Engineer: The surface this nanobody covers is a stretch of strands, a loop and the neighbouring helices on a YprB ribonuclease H-like domain-containing protein.

The target sequence is: MDIETTGFIGRSYPTVVGIAVDFPGDWFVEQLVGADITADAIRHVLEGVTTVYTFNGAGFDLPYLAWKPGVDLRRSLDHRDLMQWCRRAGLRGGLKRIEKSLGIQRSLPDVDGYDAVLLWQKYINEQSKDALDLLLEYNRADVENLYVLRNMLEGNHNWR

The starting nanobody is: QVQLQESGGGLVQAGGSLRLSCAASGTISSFSATGWYRQAPGKEREFVATIYRGGNLFYADSVKGRFTISRDNAKNTVYLQMNSLKPEDTAVYYCAVGKYIFIYNPELADYWGQGTQVTVSS

The two are predicted to dock like this:
């Protein structure tokens, strides 16, 4: 799971919630956008899920969602923070640095979190569907790479 | 491109039942959401029910326990079984699909049907 927001807790709101959902023999990314980011919508995407994986979600994503829209996933799910797991495995830095060290390819390598805020603003102020689509592709790239990273950490006994 | 066509609407007395169908011209099972919306005269289009790609179901509180959404992937068809109908359920019912989840934000849907009228008399 990875979220996009207009800023930090206090004077912001969430813009995208992306979740890679596991099923028998398949997986895919589900994305909630803007006004659809409600506690009930998030719970329904996570129906039947027992564990959620994030990168620094203990420090940001989970406290953020508990604040707005008011769903505290820490109370209902087991949480595995891949940033903490990477640190224990000797993998240092932010997600992009760890991806490079593990050979994980990134879609949209030139788009960052500041660009994501600007893309949302362009969607809202100019009704740019193309800006929204690019924001959602950026969020999807992060979520897909978290799924790959989780699988690599689980598949390597030395990193468990 | 996907074309959606609703059918099964009509006039029914309060307490009655209707089954709506939404036939798609292409594969809909790969979309993140397939759903039903409704619009009464002078009101905004409102969410009724959705089925997620993974099969999870989500309903508006006003229809929960009375309506059932289902999908037949082999027929590229989505259904809305409406039971215990009330006059306030009178609306044009639309099906929609989208590559993103869309609930309270129908502008995110990629394709819409033309709608089918449901009229519930008291």

How do they meet?

Analyst: Counting sequentially along each chain, the binder's CDR2 lies against target Phe28 on a strand and Asp40, His44 and Val45 on a helix. CDR3 follows the strand from Glu30 to Val33, hydrogen-bonds to Asp36 in the loop, and reaches the helical residues Tyr123, Asp133 and Leu136. All structures and binding effects here are predictions, not measurements, and may be mistaken.

Engineer: Each variant is compared with the incumbent, the best design so far. What does S32D/Y104N do, in CDR1 and CDR3?

Analyst: Computed binding goes down sharply. Binder Asp32 trades serine's hydrogen bond to target Glu30 for a salt bridge with Arg140, while Asn104 loses tyrosine's contact with Thr38. CDR2 also loosens its hold on target His44 and Val45. Either mutation could be responsible.

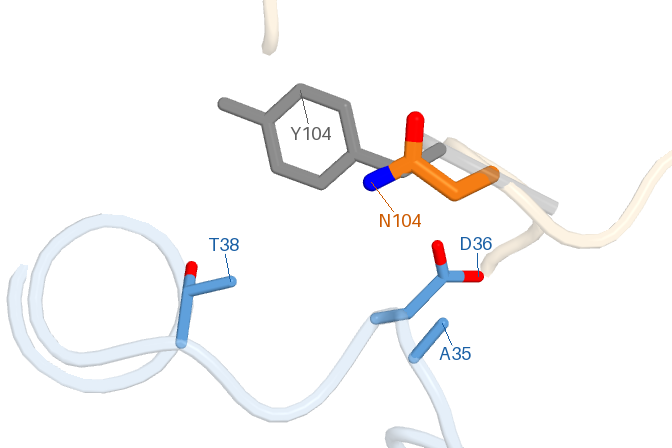
Y104N near target Asp36 and Thr38, with the old side chain gray, the new one orange and target residues blue. The close-ups each come from a single predicted structure, whose polar contacts are dashed; the text follows the consensus of the predictions, so the two can differ.

Engineer: And G54T, in CDR2?

Analyst: Computed binding goes up. Glycine hardly reaches the target, whereas threonine rests against its Phe23 and Phe28. Filling that space beside aromatic rings probably outweighs the loss of binder Lys99's salt bridge to Asp133. Thr54 is carried forward.

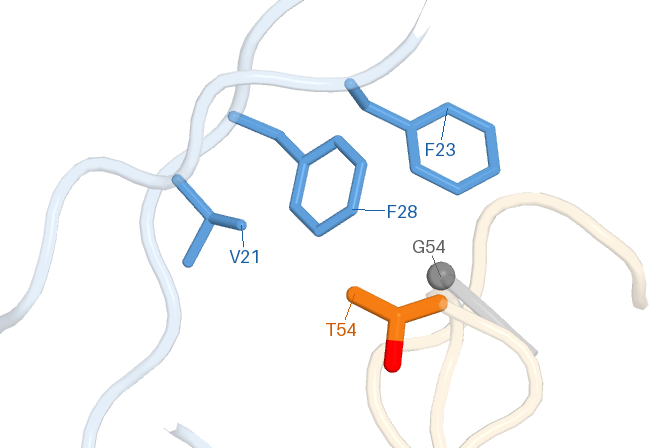
G54T with target Val21, Phe23 and Phe28.

Engineer: What about L57H/N105T, in CDR2 and CDR3?

Analyst: Together they make computed binding go up, and both join the incumbent. Binder His57 only grazes target His44, much as leucine does. Thr105 keeps a hydrogen bond and packing with target Asp36 but drops asparagine's bonds involving backbone, while binder Ile103 settles against Asp36. The contacts give no clear reason for the gain, and neither mutation can take the credit alone.

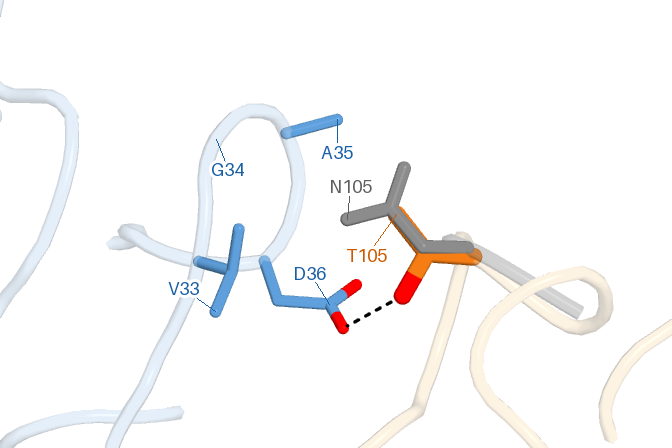
N105T beside the target stretch from Val33 to Asp36.

Engineer: How does L108W fare, late in CDR3?

Analyst: Computed binding goes down a long way. Tryptophan keeps leucine's contact with target Val33, adds Tyr123 and Leu132, and hydrogen-bonds to Tyr123. The extra contacts don't explain the drop, though the large ring may be hard to accommodate.

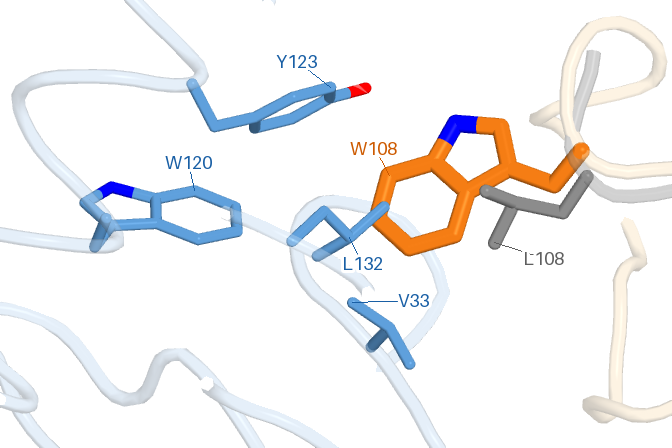
L108W among target Val33, Trp120, Tyr123 and Leu132.

Engineer: What happens with I101H, also in CDR3?

Analyst: It sends computed binding down steeply. Isoleucine lies against target Glu30 and Leu32, with a backbone hydrogen bond to Gln31. Histidine retains that bond and the Leu32 contact, and hydrogen-bonds to Glu30. I infer that a branched hydrophobic side chain suits this strand better than a polar ring.

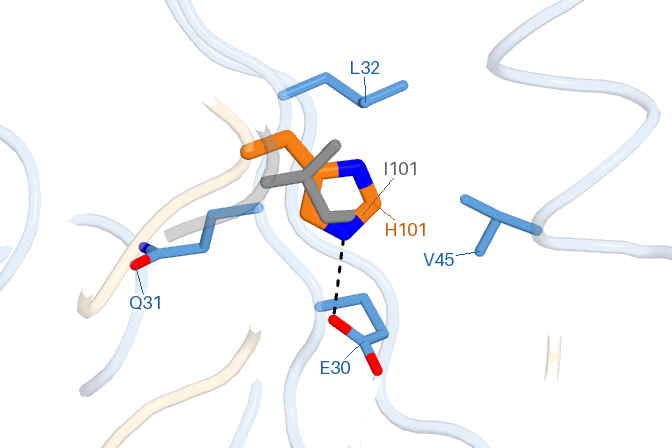
I101H along target Glu30, Gln31 and Leu32.

Engineer: And the adjacent CDR3 mutations I103T/Y104D?

Analyst: Computed binding goes far down. Both positions keep their backbone hydrogen bonds to target Asp36, but Thr103 loses isoleucine's packing there, and Asp104 brings a negative charge close to it. Repulsion and lost packing are both plausible causes.

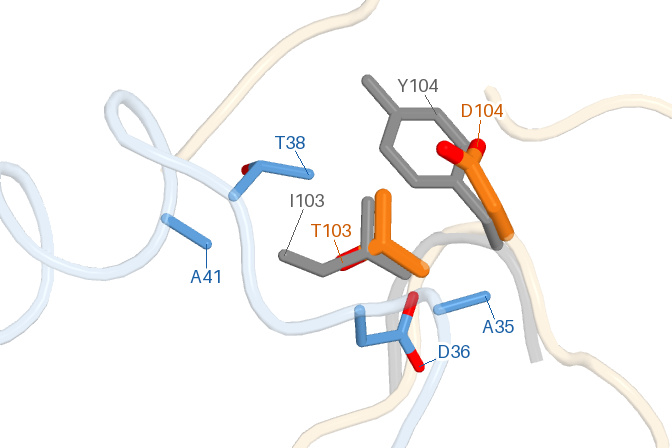
I103T/Y104D near target Asp36, Thr38 and Ala41.

Engineer: What comes of T105R/L108F, in the same loop?

Analyst: Computed binding goes down heavily. Binder Arg105 gives up threonine's hydrogen bond to target Asp36 and bonds to Tyr123 instead. Phe108 leaves target Val33 for Tyr123 and Leu132. Both larger side chains seem drawn away from the original partners, but their effects can't be separated.

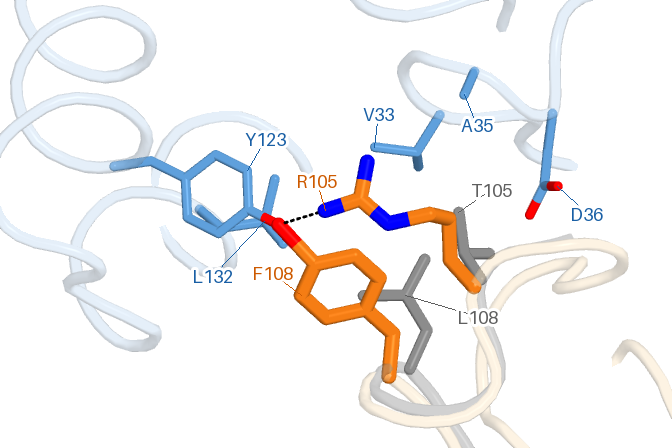
T105R/L108F with target Val33, Asp36, Tyr123 and Leu132.

Engineer: How about R53W/Y100K, in CDR2 and CDR3?

Analyst: With that pair, computed binding goes down a great deal. Binder Trp53 spreads over target Phe23, Asp26, Trp27 and Phe28, but forfeits arginine's salt bridge to Asp26, and Thr54 comes off Phe28. Lys100 stays against target Leu136 without tyrosine's hydrogen bond to Asp133. The broader coverage apparently fails to repay those combined losses.

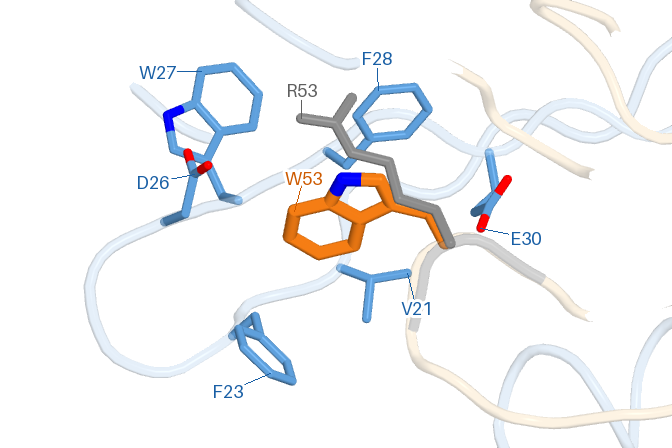
R53W beside target Phe23, Asp26, Trp27 and Phe28.

Engineer: What if two tyrosines become arginines, in Y52R/Y104R?

Analyst: Computed binding goes down sharply. Binder Arg52 still meets target Val45 and forms a salt bridge with Glu30, but its packing against His44 gives way to a bond with that residue's backbone. Binder Ser32 and Asn56 lose their hydrogen bonds, while Arg104 keeps the backbone bond to Asp36. The disturbance around position 52 is suggestive, although either mutation may contribute.

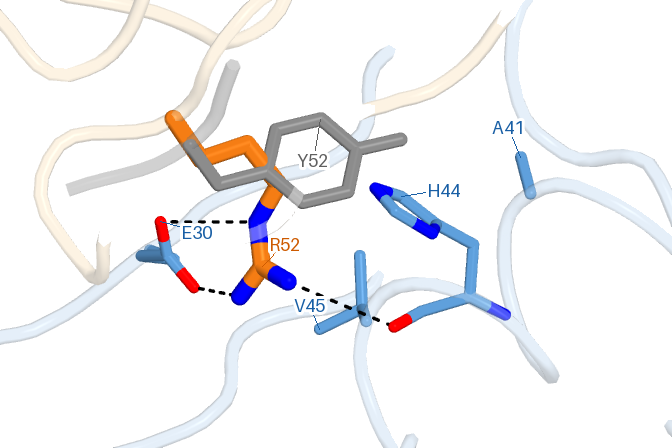
Y52R with target Glu30, His44 and Val45.

Engineer: And T105K by itself?

Analyst: That takes computed binding far down. Lysine holds target Asp36 only through a backbone hydrogen bond, losing threonine's side-chain bond and packing. No salt bridge forms despite the opposite charges, so a short polar group seems the better fit.

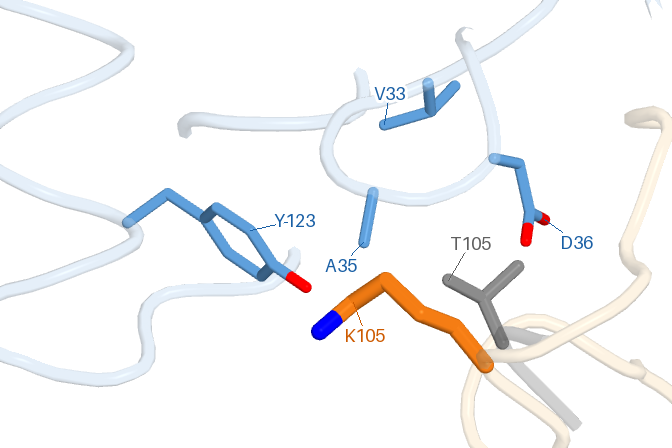
T105K near target Val33, Asp36 and Tyr123.

Engineer: What does F58Y do, in CDR2?

Analyst: Computed binding stays about level. Either ring lies against target Asp40 and His44, and the added hydroxyl finds no new partner. The incumbent keeps Phe58.

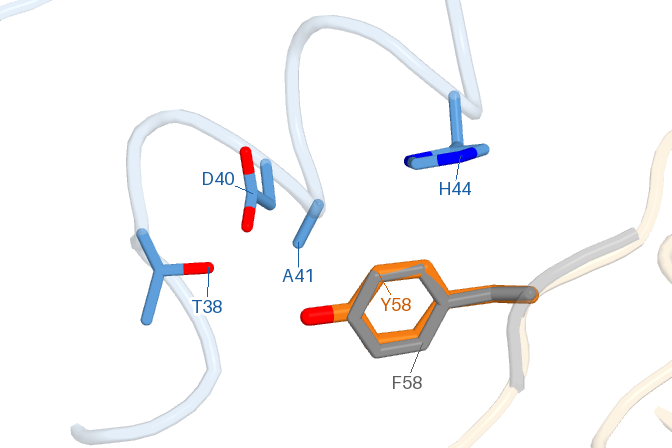
F58Y against the target helix at Asp40 and His44.

Engineer: And S32P, in CDR1?

Analyst: Computed binding goes down. Proline has no hydroxyl to continue serine's hydrogen bond with target Glu30. Binder Arg53's salt bridge to Asp26 and Ile101's backbone bond to Gln31 also disappear, so the rigid residue may unsettle neighbouring loops.

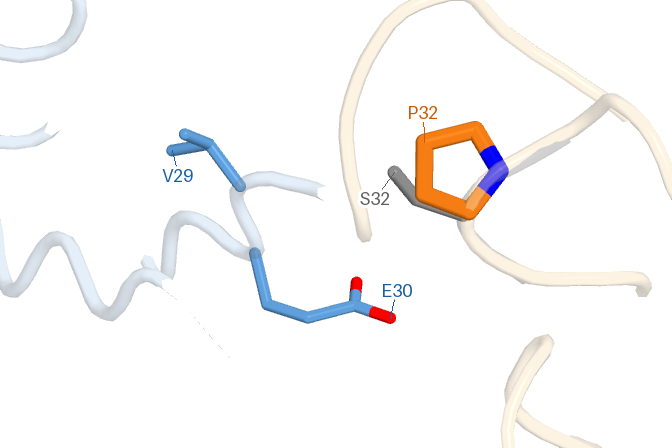
S32P beside target Val29 and Glu30.

Engineer: How does F102Y turn out, in CDR3?

Analyst: Computed binding goes down by a wide margin. Both rings merely brush target Asp36, so direct contact doesn't account for it. Elsewhere, binder Tyr100 loses its bond to Asp133, Asn56 its bond to Glu47, and Ile103 its packing with Asp36. The effect may be indirect, through loop shape.

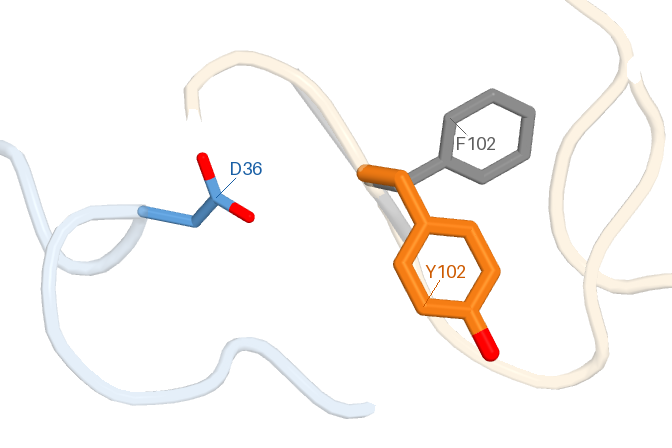
F102Y near target Asp36.

Engineer: What about F58A/T105N, which restores the starting asparagine?

Analyst: Here computed binding goes down steeply. Alanine removes the ring covering target Asp40 and His44, and binder Tyr52 loses Val45. Asn105 hydrogen-bonds to target Asp36 but lacks threonine's packing. I suspect the missing ring, though this pair doesn't isolate it.

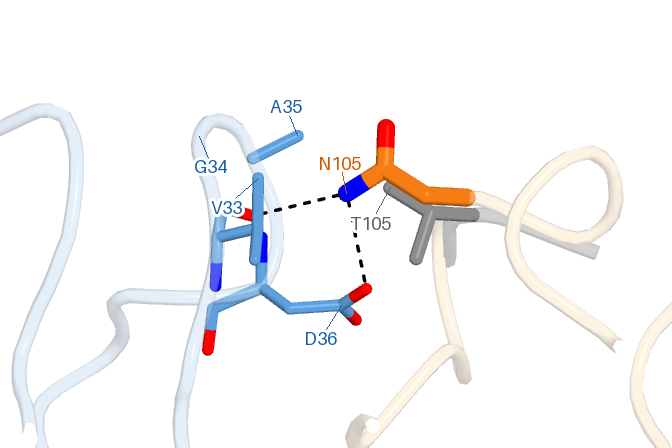
T105N beside target Val33, Ala35 and Asp36.

Engineer: And I103F, in CDR3?

Analyst: Computed binding goes down substantially. Phenylalanine preserves isoleucine's backbone bond and packing with target Asp36 and also reaches Ala41, while binder Asn56 loses its bond to Glu47. The local contacts leave so large a drop unexplained; the ring's bulk may shift the binder.

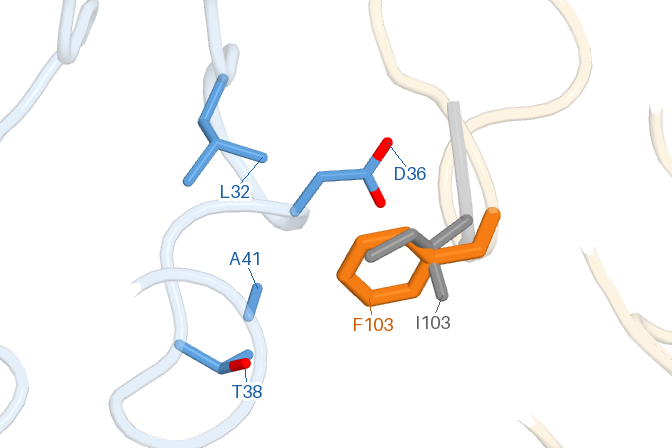
I103F among target Leu32, Asp36, Thr38 and Ala41.

Engineer: What happens with Y100R, in that loop too?

Analyst: Computed binding is essentially unchanged. Arginine replaces tyrosine's hydrogen bond to target Asp133 with a salt bridge and still lies along Leu136. The two seem to do the same job, and Tyr100 stays.

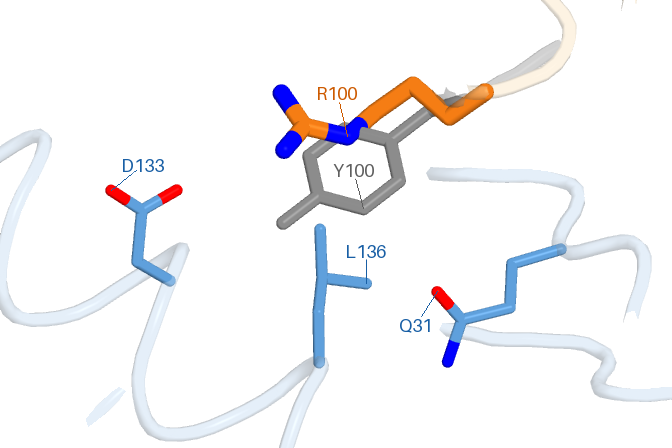
Y100R with target Asp133 and Leu136.

Engineer: What does Y52K do, in CDR2?

Analyst: It drives computed binding far down. Lysine abandons target His44 and Val45 for Glu30, and binder Ser32 and Asn56 lose hydrogen bonds to Glu30 and Glu47, respectively. As with arginine, a flexible positive side chain seems a poor substitute for a ring against this helix.

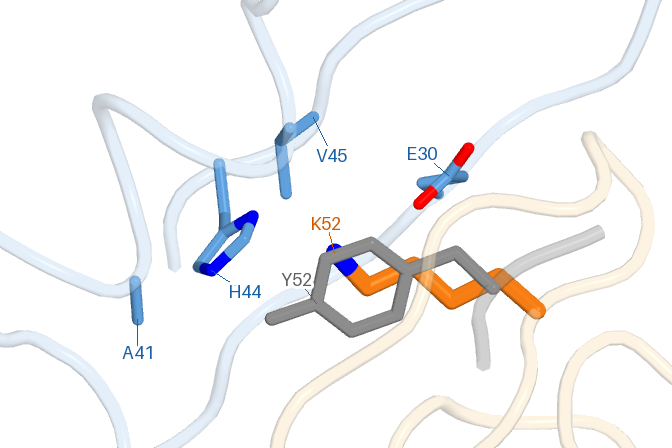
Y52K near target Glu30, His44 and Val45.

Engineer: And Y52F?

Analyst: Computed binding goes up, making this the incumbent. Phenylalanine keeps tyrosine's contacts with target His44 and Val45, so no new contact explains the gain. Perhaps it avoids the cost of burying a hydroxyl that has no partner on the target.

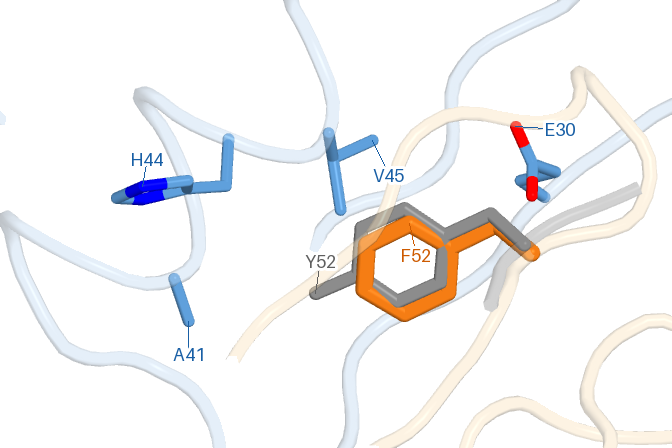
Y52F with target Ala41, His44 and Val45.

Engineer: Which design is best overall?

Analyst: The one carrying Y52F/G54T/L57H/N105T. Its computed binding is far above the start's, and its interface is confidently predicted. In that model, binder Thr54 touches target Val21 and Phe28, and framework Lys64 forms a salt bridge with Asp40.

Its sequence is: QVQLQESGGGLVQAGGSLRLSCAASGTISSFSATGWYRQAPGKEREFVATIFRTGNHFYADSVKGRFTISRDNAKNTVYLQMNSLKPEDTAVYYCAVGKYIFIYTPELADYWGQGTQVTVSS

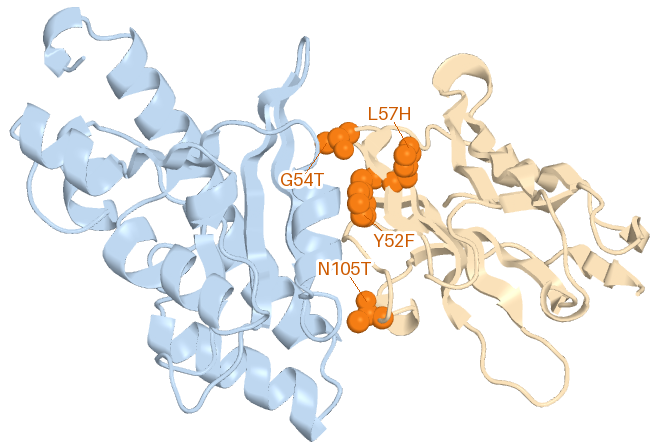
The whole final complex, with the target pale blue, the binder pale orange and side chains that differ from the start as orange spheres.

Engineer: So what does this target want from a binder?

Analyst: The predictions favor aromatic rings against its His44 helix: phenylalanine at binder position 52, and phenylalanine or tyrosine at 58. Near target Phe28 they favor threonine over glycine at 54, with Arg53 pairing with Asp26, and Ser32 is preferred to proline beside Glu30.

In CDR3, they favor aliphatic Ile101 and Leu108 along the target strand. Target Asp36 is held by backbone bonds from binder 103 and 104 and by a short polar side chain, threonine, at 105. Position 100 accepts tyrosine or arginine, both spanning target Asp133 and Leu136.

They disfavor positive side chains at 52 and 105, larger rings in place of Ile103 or Leu108, histidine at 101 and a hydroxyl added to Phe102. A negative charge beside target Asp36 also looks risky, though it appears only in a paired variant. Across these models, a modest side chain that fits tends to do better than a large one that touches more.